# Side-chain swaps in a minibinder against a Chloroflexota peptidase

The target is a peptidase from a Chloroflexota bacterium, possibly a single domain of it.

Target sequence: MLLARHQLDMLFAHAATGSTEVCGILTGRAWPGVVVESVIAARNVHPQPQRHFLLDAATLLQADHAARVRGHTIIGFYHSHPNGLALPSALDHREAWPQLLTVIIAVEQGRPRCLSAWRCADTMLQPEPIEIHAGVMPLAAEA

Starting binder sequence: MKKRKNIFAILLEFLPKLRKSPNPKEEMEKFIKYIERDYDDDDDKELAEVLIKQLEELYKLVEEENKER

Structure prediction before any mutation:
């Protein structure tokens, strides 16, 4: 999964805003590799937001429409774990959707610590590598 | 050993059906009935109500888009 630095900053900024699980939508390109083009914060409308998340319908519709206009798709969802663990829970495994990534932001004492990404394979989440780039960064670091 | 659709699967499957169906209200009613059947435990009752409200909101938003044409 290819993620720009400013997108990582957006994920961490959202995860720092609350003491419950936050969530949102990742849109972009899934072929030939997964490239995140947009990070869209959603509202967590789950009745038990301390350990669960459910994206609000209006944001889901907006994200789907915006992605289609750009020739993109919804490629995954993100949520935070306020318990500081960047690993999928049993529920995250059960709620995984084929072909969509699950991105988890570990938050410890209100501070985002790290990010993990997971791909659903054979009804189980498996690690997905994350590559961070500067977005429109020139290739000075590789020159 | 209750087996049910993933909550994101319900929303992601509903949205294209809502856009393409000649009777989108009937599609919404089918999905509501499915939720009521499969999310019927006492622990799931509040979640089912929220999910149904999410389907109803999607229906209203798409209906409003169609009126603007």
């Amino acid at each position: 999964m290819l993620l720009a630095r400013h997108q990582l900053d957006m994920l961490f900024a959202h995860a720092a805003t609350g003491s419950t699980e936050v969530c949102g939508i990742l849109t972009g390109r899934a072929w030939p590799g997964v490239v995140v083009e947009s990070v869209i914060a959603a509202r967590n409308v789950h009745p038990q937001p301390q350990r669960h998340f459910l994206l609000d319908a209006a944001t889901l519709l907006q994200a789907d429409h915006a992605a289609r206009v750009r020739g993109h798709t919804i490629i995954g969802f993100y949520h935070s774990h306020p318990n500081g663990l960047a690993l999928p829970s049993a529920l995250d495994h059960r709620e995984a959707w084929p072909q969509l990534l699950t991105v988890i932001i570990a938050v410890e004492q209100g501070r985002p610590r790290c990010l993990s990404a997971w791909r659903c394979a054979d009804t189980m989440l498996q690690p997905e590598p994350i590559e961070i780039h500067a977005g429109v960064m020139p290739l000075a670091a590789e020159a | 050993m209750k087996k049910r659709k993933n909550i994101f699967a319900i929303l992601l499957e509903f949205l294209p059906k809502l856009r393409k169906s000649p009777n989108p209200k009937e599609e919404m009613e089918k999905f509501i009935k499915y939720i009521e059947r499969d999310y019927d435990d006492d622990d799931d009752k509040e979640l089912a109500e929220v999910l149904i409200k999410q389907l109803e909101e999607l229906y209203k938003l798409v209906e409003e888009e169609n009126k603007e044409r």

All structures and binding effects described here are computed predictions, not measurements.

1. The swap F8N, in the binder's first helix, makes predicted binding much stronger. Phe8 rests against the target's Phe53, Leu55 and Phe77. Asn8 keeps these neighbours, adds Leu54, and hydrogen-bonds to the backbone of Phe53 and Leu55. The gain probably comes from the amide pairing with backbone groups in this target loop, which a phenyl ring cannot do. Although binder residues 6 and 7 lose hydrogen bonds to the target's Ala96 and Glu95, this design becomes the incumbent.

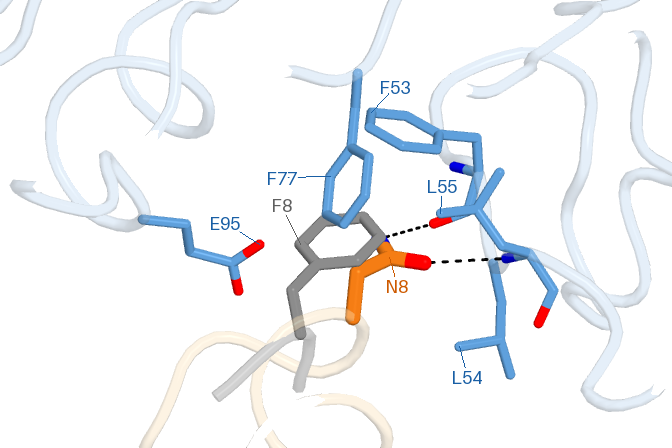
F8N beside the target's Phe53, Leu54, Leu55, Phe77 and Glu95, with the old side chain gray, the new one orange and target residues blue. Here and below, any dashes link polar atoms that lie close in one sampled model; only those that persist from model to model count as bonds in the text.

2. With L61E, in the binder's third helix, predicted binding is much weaker. The binder's Leu61 lies against Ala58 and Leu61 of a target helix, whereas glutamate finds no lasting contact. A carboxylate is costly to strip of water, and this nonpolar patch presumably offers nothing in return. The swap is dropped.

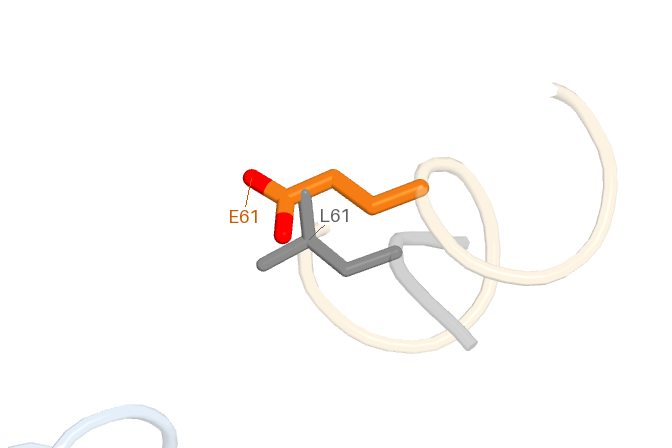
L61E, with the old binder laid onto the new pose and no target residue near enough to draw.

3. N6S, in the loop before the binder's first helix, leaves predicted binding about the same. Like asparagine, serine touches the target's Glu95 and hydrogen-bonds to its backbone, so the smaller polar group seems to do the same job. The incumbent stays.

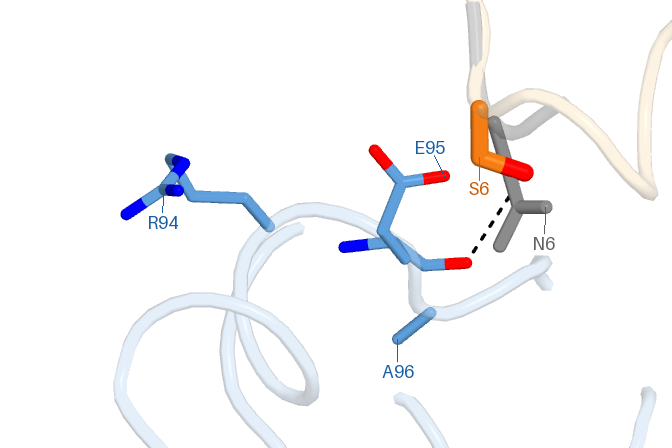
N6S near the target's Arg94, Glu95 and Ala96.

4. At the same position, N6R is expected neither to help nor to hurt. Arginine trades the hydrogen bond to the target's Glu95 backbone for bonds to the backbone of Arg94 and Ala96, and lies along Glu95, Ala96 and Trp97. The wider reach brings no evident benefit, and Asn6 remains.

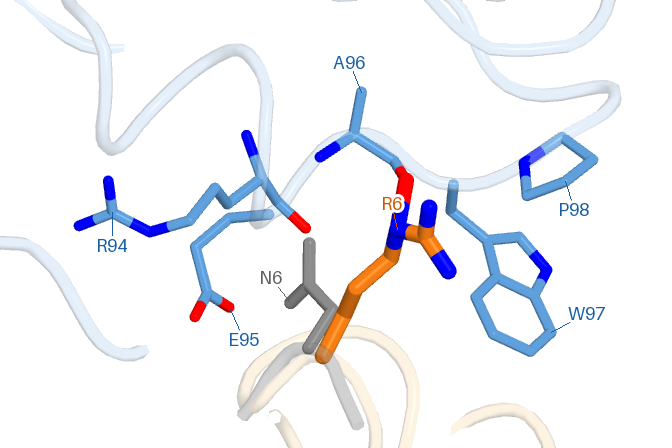
N6R with the target's Arg94, Glu95, Ala96, Trp97 and Pro98.

5. Together, E46K and L47M in the binder's third helix make little difference to predicted binding. Residue 46 touches the target's Pro47 with either charge, and methionine takes over leucine's contacts with His46 and Pro47. This target loop appears to accept either long nonpolar side chain. Neither swap is kept.

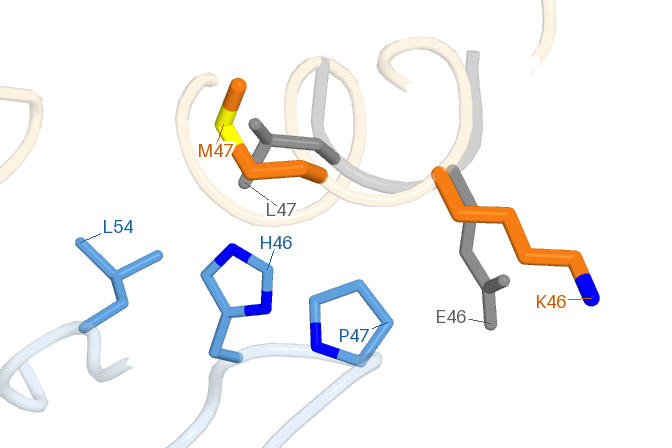
E46K and L47M beside the target's His46, Pro47 and Leu54.

6. Predicted binding is essentially unchanged by L61M. Methionine covers the target's Ala58 and Leu61, as leucine does, and also reaches Ala57. Set beside the glutamate of trial 2, this suggests that nonpolar character matters more here than exact shape. The incumbent keeps its leucine.

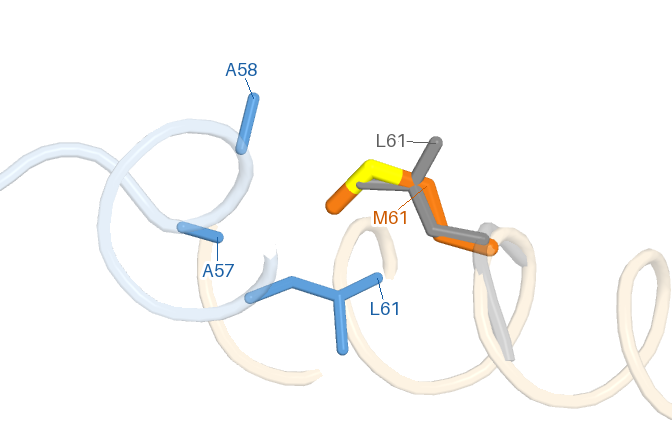
L61M against the target's Ala57, Ala58 and Leu61.

7. The pair L51Y and L61A, both in the binder's third helix, is expected to hurt. Tyr51 only grazes the target's Leu54, on which leucine rests. Alanine at 61 still meets the target's Leu61 but no longer Ala58, and the binder's Val62 loses its hold on that leucine. Thinner nonpolar packing is a plausible cause, though the swaps' shares cannot be separated. Both are discarded.

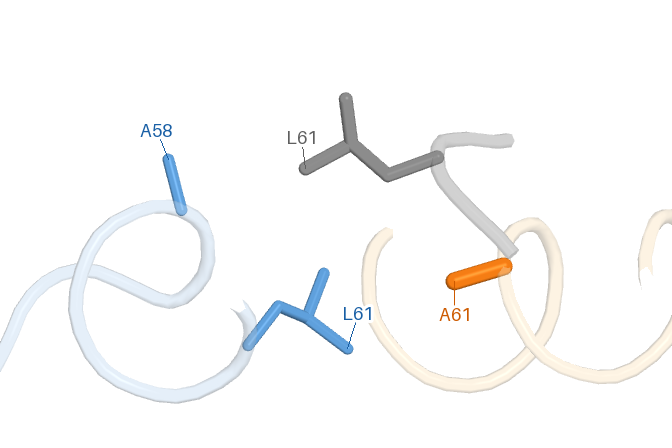
L61A facing the target's Ala58 and Leu61.

8. Predicted binding is weaker with L15Y and R19A in the binder's first helix. Tyr15 keeps leucine's contact with the target's Leu61 and hydrogen-bonds to His65, but leaves Asp64. Ala19 gives up arginine's salt bridge to Asp64 and hydrogen bond to His65. Either the bulky ring or the lost polar contacts could be responsible, and the incumbent stands.

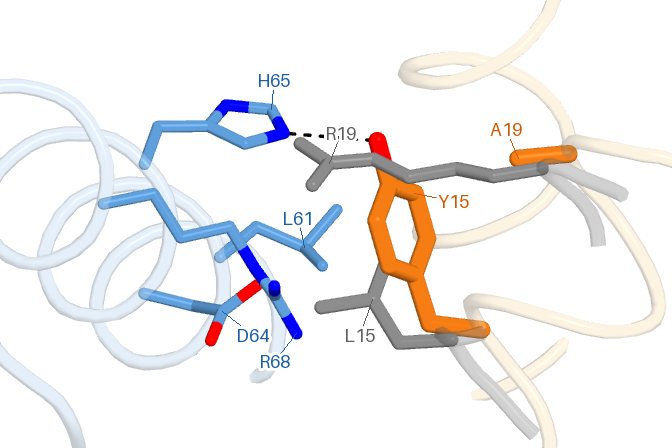
L15Y and R19A opposite the target's Leu61, Asp64, His65 and Arg68.

9. L58F, in the binder's third helix, also weakens predicted binding. Phenylalanine retains leucine's contacts with the target's Ala57 and Leu61 and adds Leu60, so the contacts do not explain the loss. The rigid ring may simply fit less comfortably between the helices. Leu58 stays.

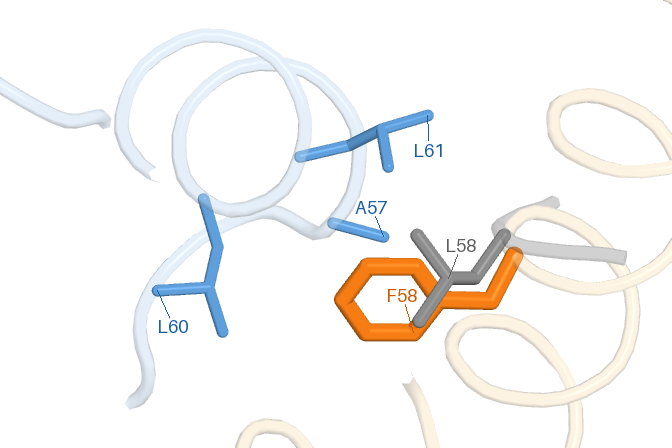
L58F against the target's Ala57, Leu60 and Leu61.

10. Combining R19E with L47Q leaves predicted binding roughly level. The binder's Arg19 pairs with the target's Asp64 while sitting near the like-charged Arg68. Glutamate reverses these relationships and keeps the hydrogen bond to His65, so the mixed charges of this patch may accommodate either sign. Gln47 preserves the packing on the target's His46 and Pro47 and adds a hydrogen bond to His46. Neither swap is adopted.

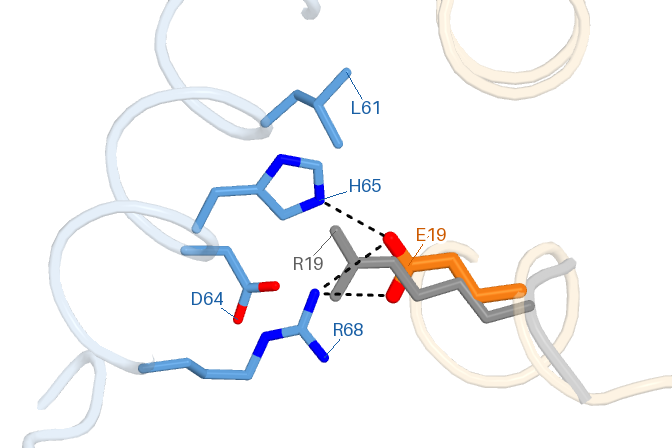
R19E among the target's Leu61, Asp64, His65 and Arg68.

11. No appreciable change in predicted binding follows L11V and E13S in the binder's first helix. Valine still reaches the target's Leu60, and residue 13 only brushes Trp97 whether it is glutamate or serine. The shorter side chains seem to sacrifice little, but the incumbent is retained.

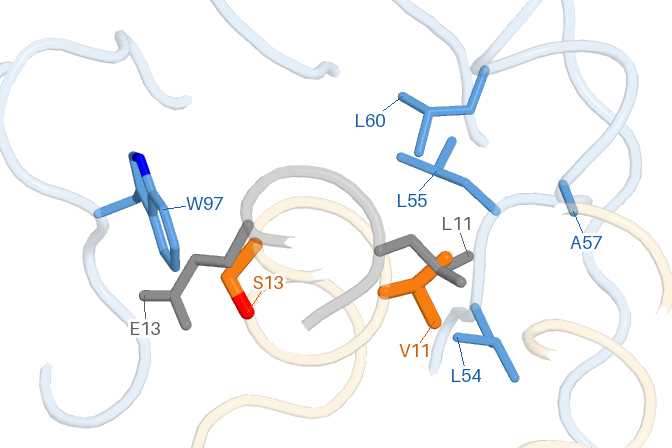
L11V and E13S with the target's Leu54, Leu55, Ala57, Leu60 and Trp97.

12. L47A is expected to hurt. Alanine scarcely reaches the target's His46 and Pro47, where leucine packs. The binder shifts, and its Leu51, Gln54 and Glu57 lose packing against the target's Leu54, Val45 and Ala57, respectively. Since methionine and glutamine are tolerated in paired swaps, position 47 seems to need length more than strict hydrophobicity. The swap is rejected.

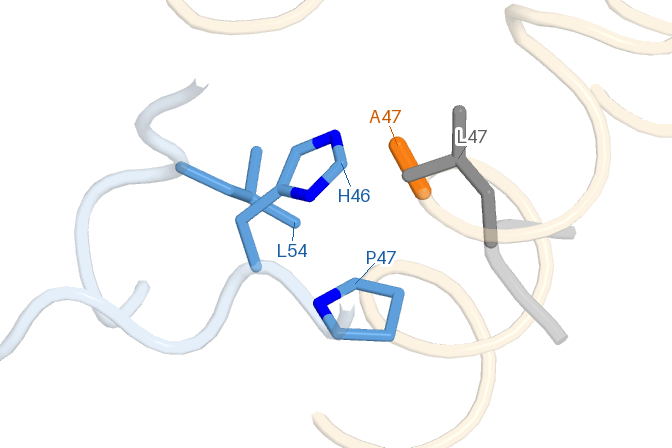
L47A near the target's His46, Pro47 and Leu54.

13. On its own, L15F gives weaker predicted binding. The binder's Leu15 sits against the target's Leu61 and Asp64, whereas phenylalanine makes only glancing contact with Leu60 and Asp64. The binder's Val62 also parts from the target's Leu61. An aromatic ring apparently fits poorly here, which may account for some of the loss in trial 8. Leu15 is kept.

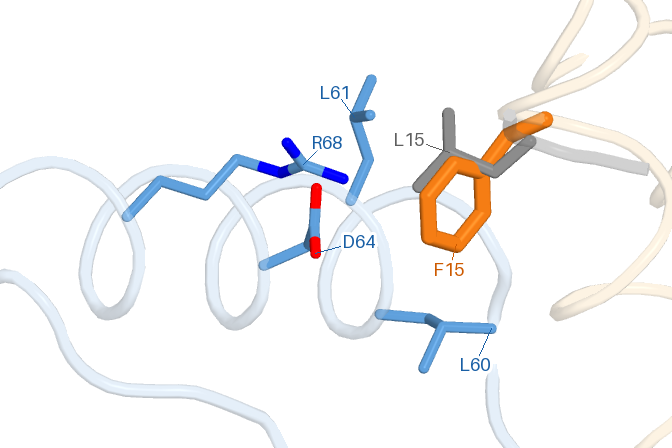
L15F beside the target's Leu60, Leu61, Asp64 and Arg68.

14. Predicted binding is stronger with P16N and L51A. In the binder's first helix, Pro16 has no steady target partner, while Asn16 hydrogen-bonds to the target's Arg68. Ala51 keeps only a trace of leucine's contact with the target's Leu54. Elsewhere, the binder's Arg4 gains a salt bridge to Glu95 and its Lys5 settles on Trp97. The new bonds may contribute, as may removing a proline from a helix, but neither swap is tested alone. Both enter the incumbent.

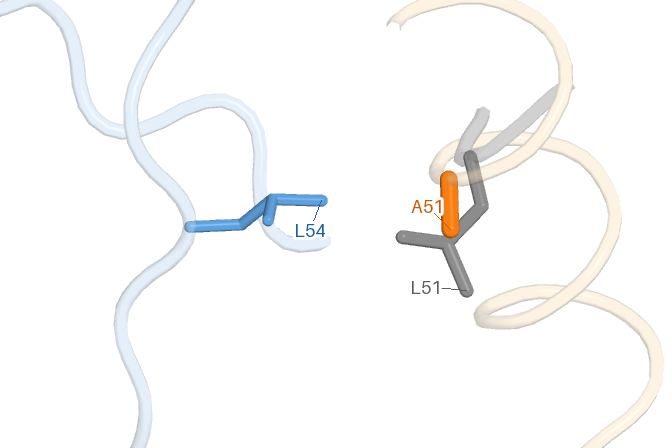
L51A next to the target's Leu54.

15. R4Y and L12T together have little effect on predicted binding. In the binder's opening loop, Tyr4 exchanges the salt bridge to the target's Glu95 for packing on Trp97, Pro98 and Thr123. In the first helix, Thr12 keeps the target's Ile74 but loses leucine's contacts with Phe77 and Leu100. Gains and losses may cancel, and the incumbent is unchanged.

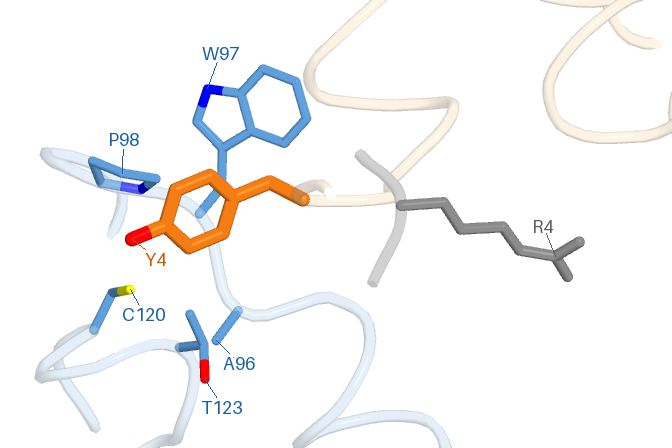
R4Y, with the old binder laid onto the new pose, near the target's Ala96, Trp97, Pro98, Cys120 and Thr123.

16. K5M and N6G, both in the binder's opening loop, are expected to help. Methionine lies on the target's Trp97, as lysine does, but without a charge. Glycine retains little of asparagine's contact with Glu95. Meanwhile, the backbones of the binder's Lys2 and Arg4 gain hydrogen bonds to the target's Arg94. Glycine's flexibility may let the loop settle there, or methionine may suit the indole ring better; the trial cannot distinguish these. Both swaps are carried forward.

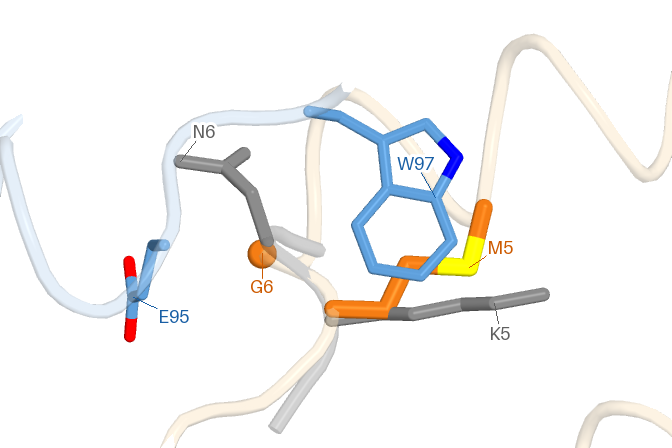
K5M and N6G beside the target's Glu95 and Trp97.

The best design overall is that of trial 16, carrying K5M, N6G, F8N, P16N and L51A. Its predicted binding is much stronger than the starting binder's, and its interface is modelled with confidence.

Final binder sequence: MKKRMGINAILLEFLNKLRKSPNPKEEMEKFIKYIERDYDDDDDKELAEVAIKQLEELYKLVEEENKER

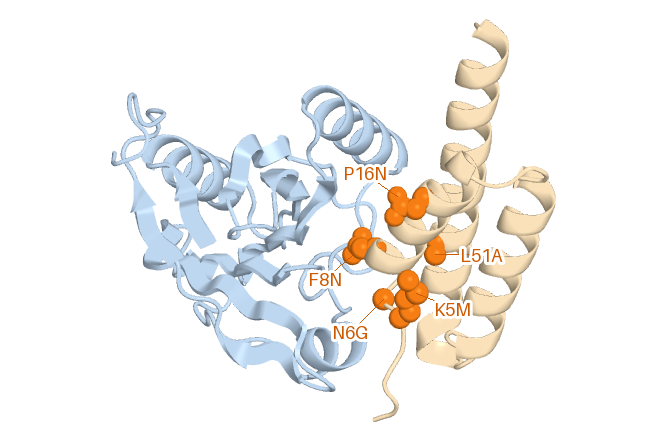
The final complex, with the target pale blue, the binder pale orange and side chains that differ from the start as orange spheres.

Against this target, the predictions most clearly favor asparagine at binder position 8, where it hydrogen-bonds to the backbone of the target's Phe53 and Leu55. Around the target helix bearing Ala57, Ala58 and Leu61, they favor aliphatic side chains: leucine at binder positions 15 and 58, and leucine or methionine at 61. Position 47 does best with a side chain long enough to cover the target's His46 and Pro47, while position 19 appears to accept either charge between Asp64 and Arg68.

Along the target's Arg94 to Trp97, the predictions favor a binder loop with Met5 and Gly6, supported only as a pair. The same caution applies to Asn16 with Ala51, especially as the bond from Asn16 to the target's Arg68 is not evident in the final model. The changes to avoid are glutamate at binder position 61, aromatic rings at 15 or 58, and alanine at 47.